Researcher: A small helical alanine, ringed by binder side chains, marks the site on our target, a VOC family protein from the Terrabacteria group.

Target: MHDGAGGPVQIMRLDHVVLTVRDVAQTVAFYEQVLGLRHEVFGDGRHALGFGDQKINLHQAGQEFEPKAARPTPGSADLCFITRTPLPTVVDHLSARGVPVEHGPVEKIGALGPMDSVYFRDPSGNLLEVSNYR

Starting nanobody, numbered sequentially: EVQLVESGGGLVQPGGSLTLSCAASGFTISLFTMAWYRQAPGKKRELVAGISSSGNTFYADSVKGRFTISRDNAKNSVYLQMNSLRAEDTAVYYCAAFGVVPSGPPGFKQYWGQGTLVTVSS

This is the structural model for those sequences.
């Protein structure tokens, strides 16, 4: 058992992902108010959603910055966020914000082992999972 | 009843200025991202400018440096100052609000105004 499968390139972590979204303003409002992500402006008017040491960069569908995904598609992403906030509190928070839980609480297997998850949608139809590790 | 009411549209010559206003009623804008969109004939509606509840602003590339969005939470209103207007700015301009209300039906809300026409022509 060896880290990085013994190759010359060793990936440490995922720094960020890009979401192509139906509407950047709507998306920022959702993630700020529902998940408490930090809205950041960078470069020449680009937008990101920060959390911990990572971020999600946003592209407006039809006005994506180059370079970009080959098929930038709103709603095509599944994302899992880890939190120490207990899932019952997460569920209550989502309810108070009027965001329906689509699935869960349910047991799942994450990268580090068993976790419990709840699922819901963002305004572009991306699937969002919020999880506690066991 | 939730309403967003735009005003300030009209006919203006190229290089001129207009200020659009959007007054909200039936909800408090303080927790909402407020935005202006526009739709020209034969084109899709596009984001022009937005301002988050924290005050961070968004601008389409075509309007940067010419348009300024602002909000006045005490007056429950949002404004778009449009300077150096061009023919391609001709469109119906819509005010929009995105956010979550503390009560009422669950879900992430979006509210839209009826629009105000801006015509830039000689």
């Amino acid at each position: 058992m060896h880290d990085g499968a013994g190759g010359p390139v060793q990936i440490m972590r995922l720094d960020h992902v890009v979401l192509t979204v139906r509407d950047v303003a709507q998306t920022v409002a959702f993630y700020e108010q529902v998940l408490g992500l930090r809205h950041e402006v960078f470069g020449d008017g680009r937008h990101a959603l920060g959390f911990g040491d990572q971020k999600i960069n946003l592209h407006q569908a039809g006005q994506e910055f180059e370079p970009k995904a080959a098929r930038p598609t709103p709603g095509s992403a599944d994302l899992c966020f880890i939190t120490r906030t207990p899932l019952p509190t997460v569920v209550d928070h989502l309810s108070a914000r009027g965001v329906p839980v689509e699935h869960g609480p349910v047991e799942k297997i994450g990268a580090l082992g068993p976790m419990d998850s709840v699922y819901f949608r963002d305004p572009s139809g991306n699937l969002l999972e919020v999880s506690n590790y066991r | 009843e939730v309403q967003l009411v735009e005003s300030g549209g009209g006919l203006v010559q190229p290089g001129g200025s207009l200020t659009l206003s959007c007054a909200a009623s039936g909800f408090t804008i303080s927790l909402f991202t407020m935005a202006w969109y526009r739709q020209a004939p034969g084109k899709k509606r596009e984001l022009v400018a937005g301002i988050s509840s924290s005050g961070n602003t968004f601008y389409a590339d075509s309007v940067k440096g010419r348009f300024t969005i602002s909000r006045d939470n005490a007056k429950n209103s949002v404004y778009l100052q449009m300077n150096s207007l061009r023919a391609e700015d001709t469109a119906v301009y819509y005010c929009a609000a995105f956010g979550v209300v503390p009560s009422g039906p669950p879900g992430f809300k979006q509210y839209w105004g009826q629009g105000t026409l801006v015509t830039v022509s000689s």

Modeller: Every structure and binding effect discussed here is predicted, and none is measured. Each step alters the incumbent, the best binder so far.

Researcher: In CDR1, binder Thr33 rests on that alanine, target Ala25. Does T33V render the binder less effective?

Modeller: Yes, it is predicted to be less effective, with no reliable pose. Valine is about threonine's size, so the missing hydroxyl may matter.

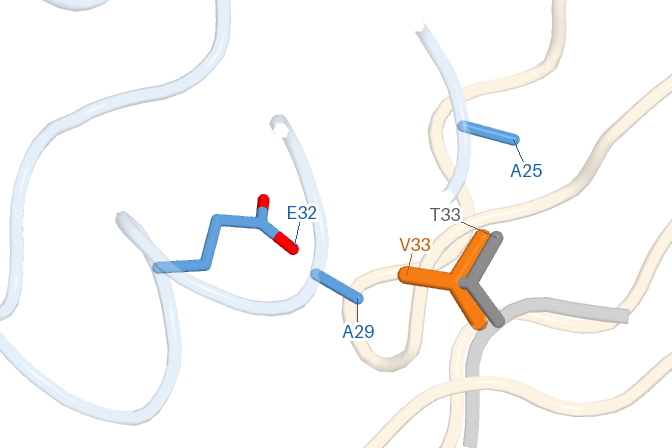
T33V, with the old side chain gray, the new one orange, and target Ala25, Ala29 and Glu32 blue. Only one of the repeated predictions is pictured each time, with dashes for its possible hydrogen bonds; a bond that most other predictions lack is treated as absent in the text.

Researcher: Binder Ser52, in CDR2, grazes target Glu32 and His39. If we swap in T33K and S52D, does the binder hold on differently?

Modeller: Yes, its predicted hold is far weaker, and its placement is uncertain. Lysine may crowd the helix, or aspartate may repel target Glu32.

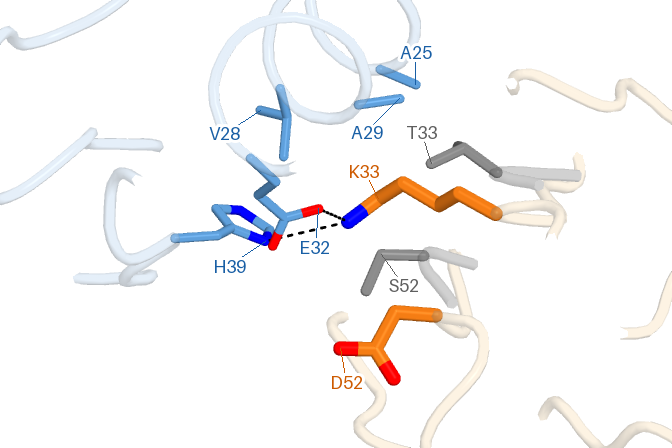
T33K and S52D near target Ala25, Glu32 and His39.

Researcher: In CDR3, Phe98 lies against target Ala25 and Gln26, and Val100 against target Arg97. Does F98Q with V100D gain or lose affinity?

Modeller: It loses much predicted affinity, and no convincing complex emerges. Losing hydrophobic packing probably outweighs any attraction between aspartate and arginine.

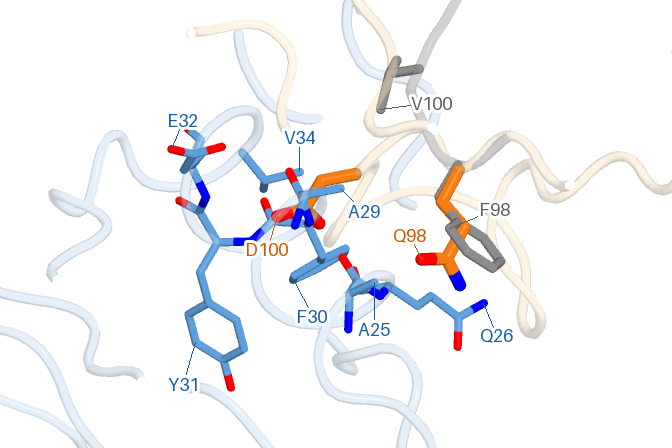
F98Q and V100D overlaid on the incumbent's pose, near target Ala25, Gln26 and Ala29.

Researcher: CDR2's Phe58 covers target Val24, Ala25, Val28, His39 and His47. What's the outcome of F58Q together with T33L?

Modeller: A large predicted reduction, without a dependable pose. Polar glutamine may suit this partly hydrophobic patch poorly, though leucine could also contribute.

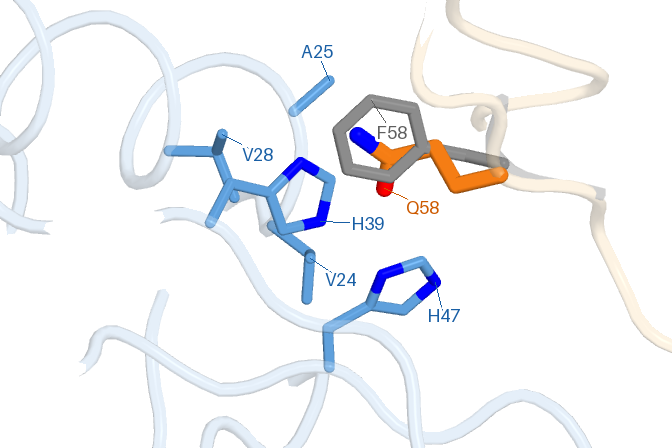
F58Q among target Val24, Val28, His39 and His47.

Researcher: What consequence does F58T alone have at that patch?

Modeller: Computed binding becomes far weaker, and the docking is unresolved. Threonine is probably too short and polar to replace the ring.

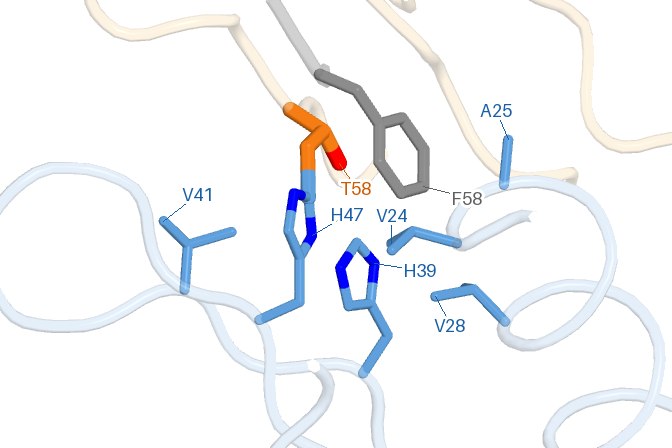
F58T among target Ala25, His39, Val41 and His47.

Researcher: CDR3's Phe108 meets target Gln26, Ala29 and Phe30, on the helix that binder Phe98 also touches. Would one anticipate weaker binding from F98S with F108Y?

Modeller: Yes, far weaker binding is anticipated, with no trustworthy geometry. Serine removes a ring and tyrosine adds a hydroxyl that may be costly to bury. Either could be responsible.

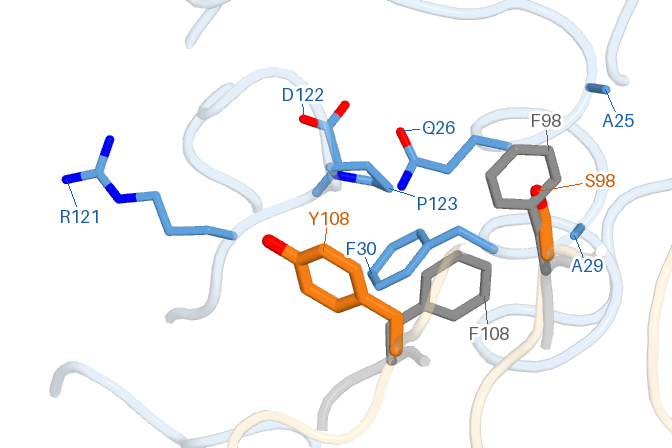
F98S and F108Y near target Gln26, Phe30 and Pro123.

Researcher: CDR3's Gly99 only brushes target Gln33. Does G99Q make the binder less effective?

Modeller: Yes, far less in the prediction, which leaves the contacts uncertain. The loop may need glycine's small size or backbone freedom.

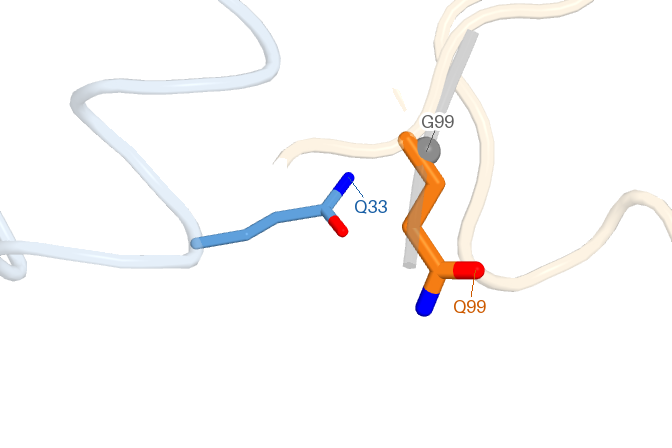
G99Q overlaid on the incumbent's pose, beside target Gln33.

Researcher: CDR2's Asn56 leans on target His39 and hydrogen-bonds to its backbone, while binder Ser52 sits at the margin. Do S52Y and N56L change the hold?

Modeller: Yes, the modelled hold drops sharply, and no clear pose remains. Leucine's side chain cannot make that bond, and tyrosine may be too bulky.

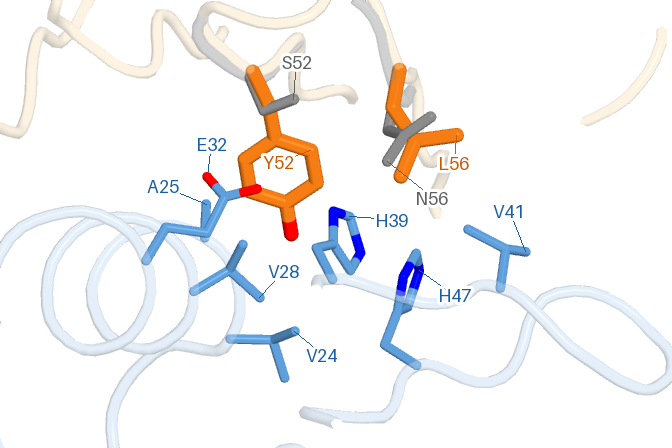
S52Y and N56L overlaid on the incumbent's pose, near target Glu32, His39 and Val41.

Researcher: Back at binder Phe58, over the target's valines and histidines, does F58L gain or lose affinity?

Modeller: It loses predicted affinity, though less than with threonine. Its placement is unreliable, but the trend suggests that hydrophobic bulk partly substitutes for an aromatic face. The starting design is still the incumbent.

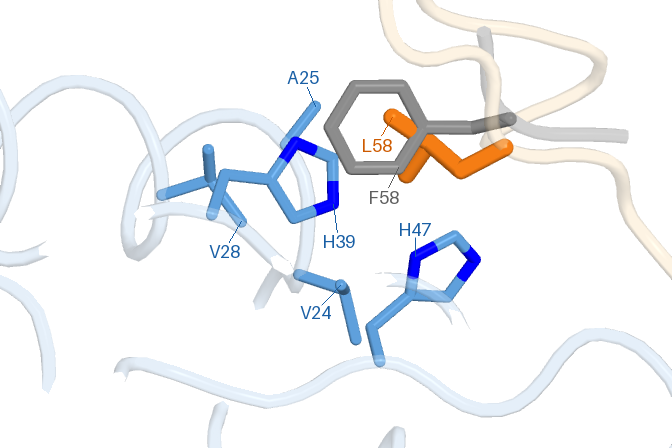
F58L among target Val24, Val28, His39 and His47.

Researcher: The backbone of CDR1's Leu31 hydrogen-bonds to target Gln33. What's the outcome of L31T?

Modeller: A predicted improvement, making this the incumbent. The same bond persists, so the contacts don't explain the gain. A smaller, polar side chain may sit more comfortably in solvent.

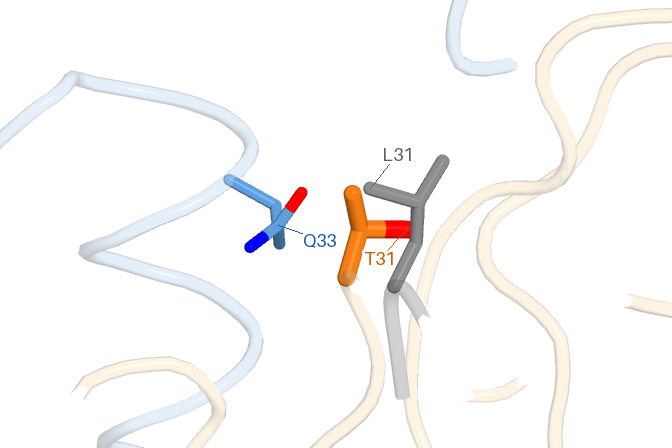
L31T beside target Gln33.

Researcher: Binder Asn56 now bonds to both the backbone and side chain of target His39, and packs against His39 and Val41. CDR3's Pro106 skims target Ser95, Ala96 and Gly98. What consequence do N56T and P106R have?

Modeller: Predicted binding becomes stronger, and both substitutions carry forward. Binder Thr56 keeps the packing without the hydrogen bonds, and Arg106 only skims the same residues. Binder Thr33 and Leu47 ease off target Ala25, and Phe58 off target Val24. These contacts neither account for the gain nor single out a substitution.

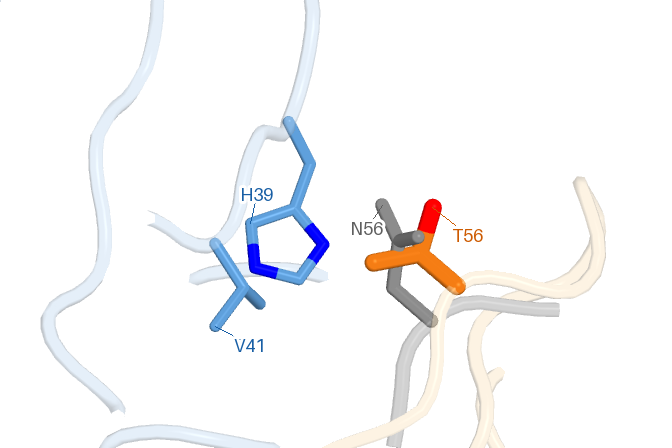
N56T beside target His39 and Val41.

Researcher: CDR3's Gln110 makes only glancing contact with target Gln26. Would one anticipate weaker binding from Q110S?

Modeller: No, better binding is anticipated, and this becomes the incumbent. Binder Ser110 hydrogen-bonds to target Gln26, and the backbone of binder Val100 gains a bond to target Gln33. Packing fades between binder Thr33 and target Ala29, and between binder Thr56 and target His39 and Val41. The shorter side chain may let CDR3 settle against the helix.

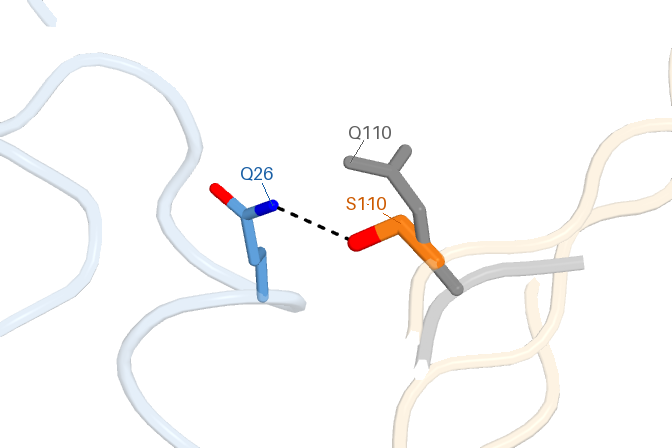
Q110S beside target Gln26.

Researcher: CDR3's Gly107 now lightly touches target Arg97 and Gly98. Does G107Q render the binder less effective?

Modeller: Yes, it is predicted to be far less effective. Glutamine's contacts stay marginal. Binder Arg106 gains a backbone bond to target Gly98, but binder Phe108 loses its packing with target Gln26 and Pro123. Glycine probably permits a turn that seats that ring.

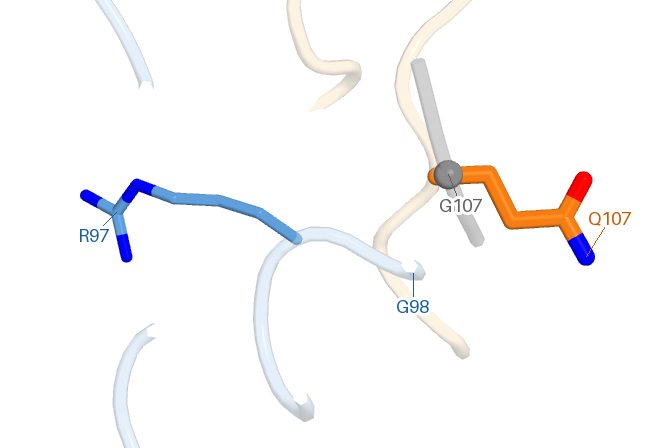
G107Q beside target Arg97 and Gly98.

Researcher: Binder Phe98 still covers target Ala25 and Gln26, and Phe108 spans target Gln26, Ala29, Phe30 and Pro123. With F98A and F108M, does the binder hold on differently?

Modeller: Yes, it loses much of its predicted hold. Alanine gives up target Ala25 and methionine gives up target Ala29. Binder Tyr37 stops packing against target Asp23, and binder Val100 loses its backbone bond. New contacts from binder Thr33, Ser54 and Thr56 apparently cannot make up for the rings.

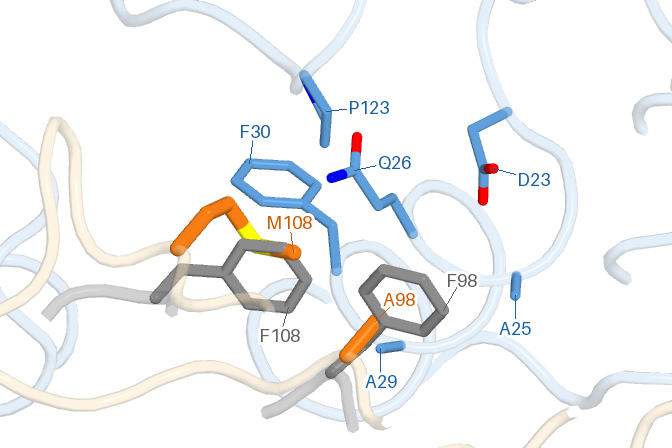
F98A and F108M near target Ala25, Gln26, Ala29 and Phe30.

Researcher: At those same helix-facing positions, does F98L with F108V gain or lose affinity?

Modeller: Computed affinity falls steeply, with no credible pose. Both replacements are hydrophobic, which suggests that size or flatness matters for at least one ring.

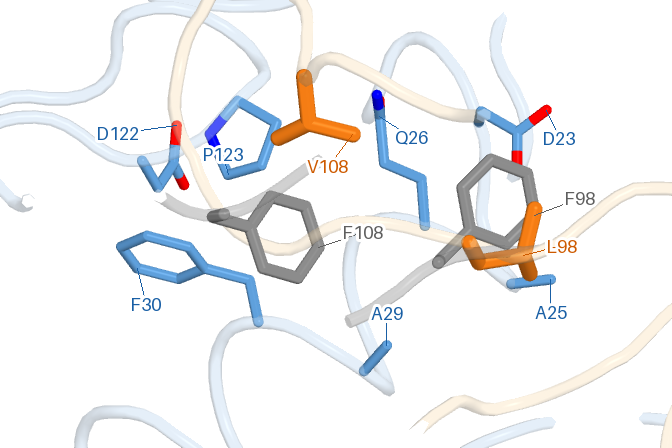
F98L and F108V overlaid on the incumbent's pose, near target Ala25, Gln26 and Phe30.

Researcher: Binder Ser52 just reaches target Glu32, as binder Gly99 does target Gln33. What's the outcome of S52N with G99H?

Modeller: A large predicted reduction, and the arrangement is uncertain. As G99Q also suggests, there may be little room at the glycine, although asparagine's share is unknown.

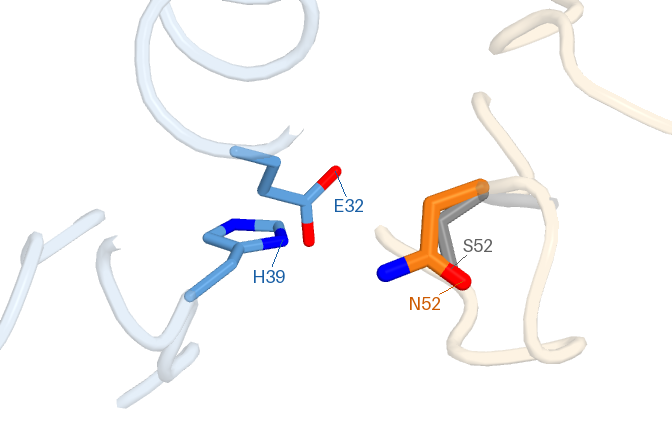
S52N overlaid on the incumbent's pose, near target Glu32 and His39.

Researcher: Binder Thr56 now only grazes target His39 and Val41. What consequence does the reversal T56N have?

Modeller: Predicted binding becomes far weaker, so threonine stays. Asparagine brushes target His39 without recovering its hydrogen bonds. Binder Leu47 regains target Ala25, but binder Val100 loses its bond to target Gln33. In this background, threonine may support an orientation that suits CDR3.

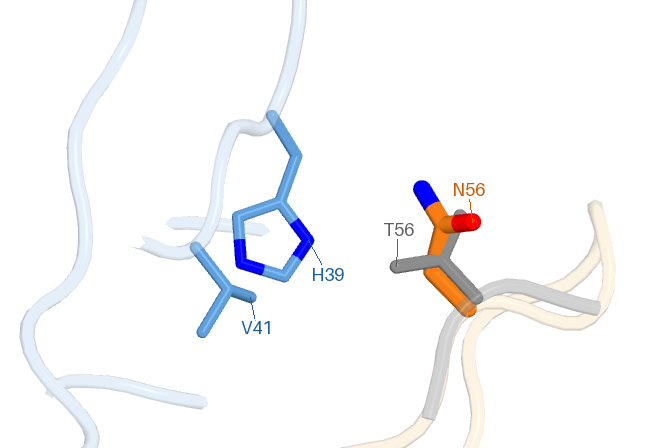
T56N beside target His39 and Val41.

Researcher: Which design is best overall?

Modeller: The one carrying L31T, N56T, P106R and Q110S. It is predicted to bind far better than the start, with moderate confidence in its interface. In its final model, binder Arg106 hydrogen-bonds to the backbone of target Ser95.

Final sequence: EVQLVESGGGLVQPGGSLTLSCAASGFTISTFTMAWYRQAPGKKRELVAGISSSGTTFYADSVKGRFTISRDNAKNSVYLQMNSLRAEDTAVYYCAAFGVVPSGPRGFKSYWGQGTLVTVSS

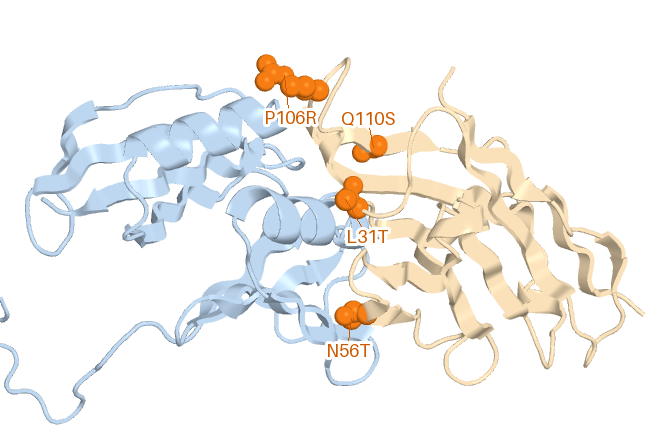
The whole final complex, with the target pale blue, the binder pale orange and the side chains that differ from the start as orange spheres.

Researcher: What does this target want from a binder?

Modeller: The predictions favor aromatic cover around the target helix bearing Ala25, Gln26, Ala29 and Phe30. Binder Phe58, Phe98 and Phe108 supply it, though only Phe58 is varied alone. Hydrogen bonds surround that core, from framework Tyr37 to target Asp23, from binder Ser110 to target Gln26, and from the backbones of binder Thr31 and Val100 to target Gln33.

On the binder, they also favor threonine at 31, 33 and 56, serine at 110 and glycine at 99 and 107. Arginine at 106 is compatible, but its own contribution is unknown, as is that of Ser52. They disfavor trading the rings for smaller or polar side chains, and treating a glycine with little contact as spare room.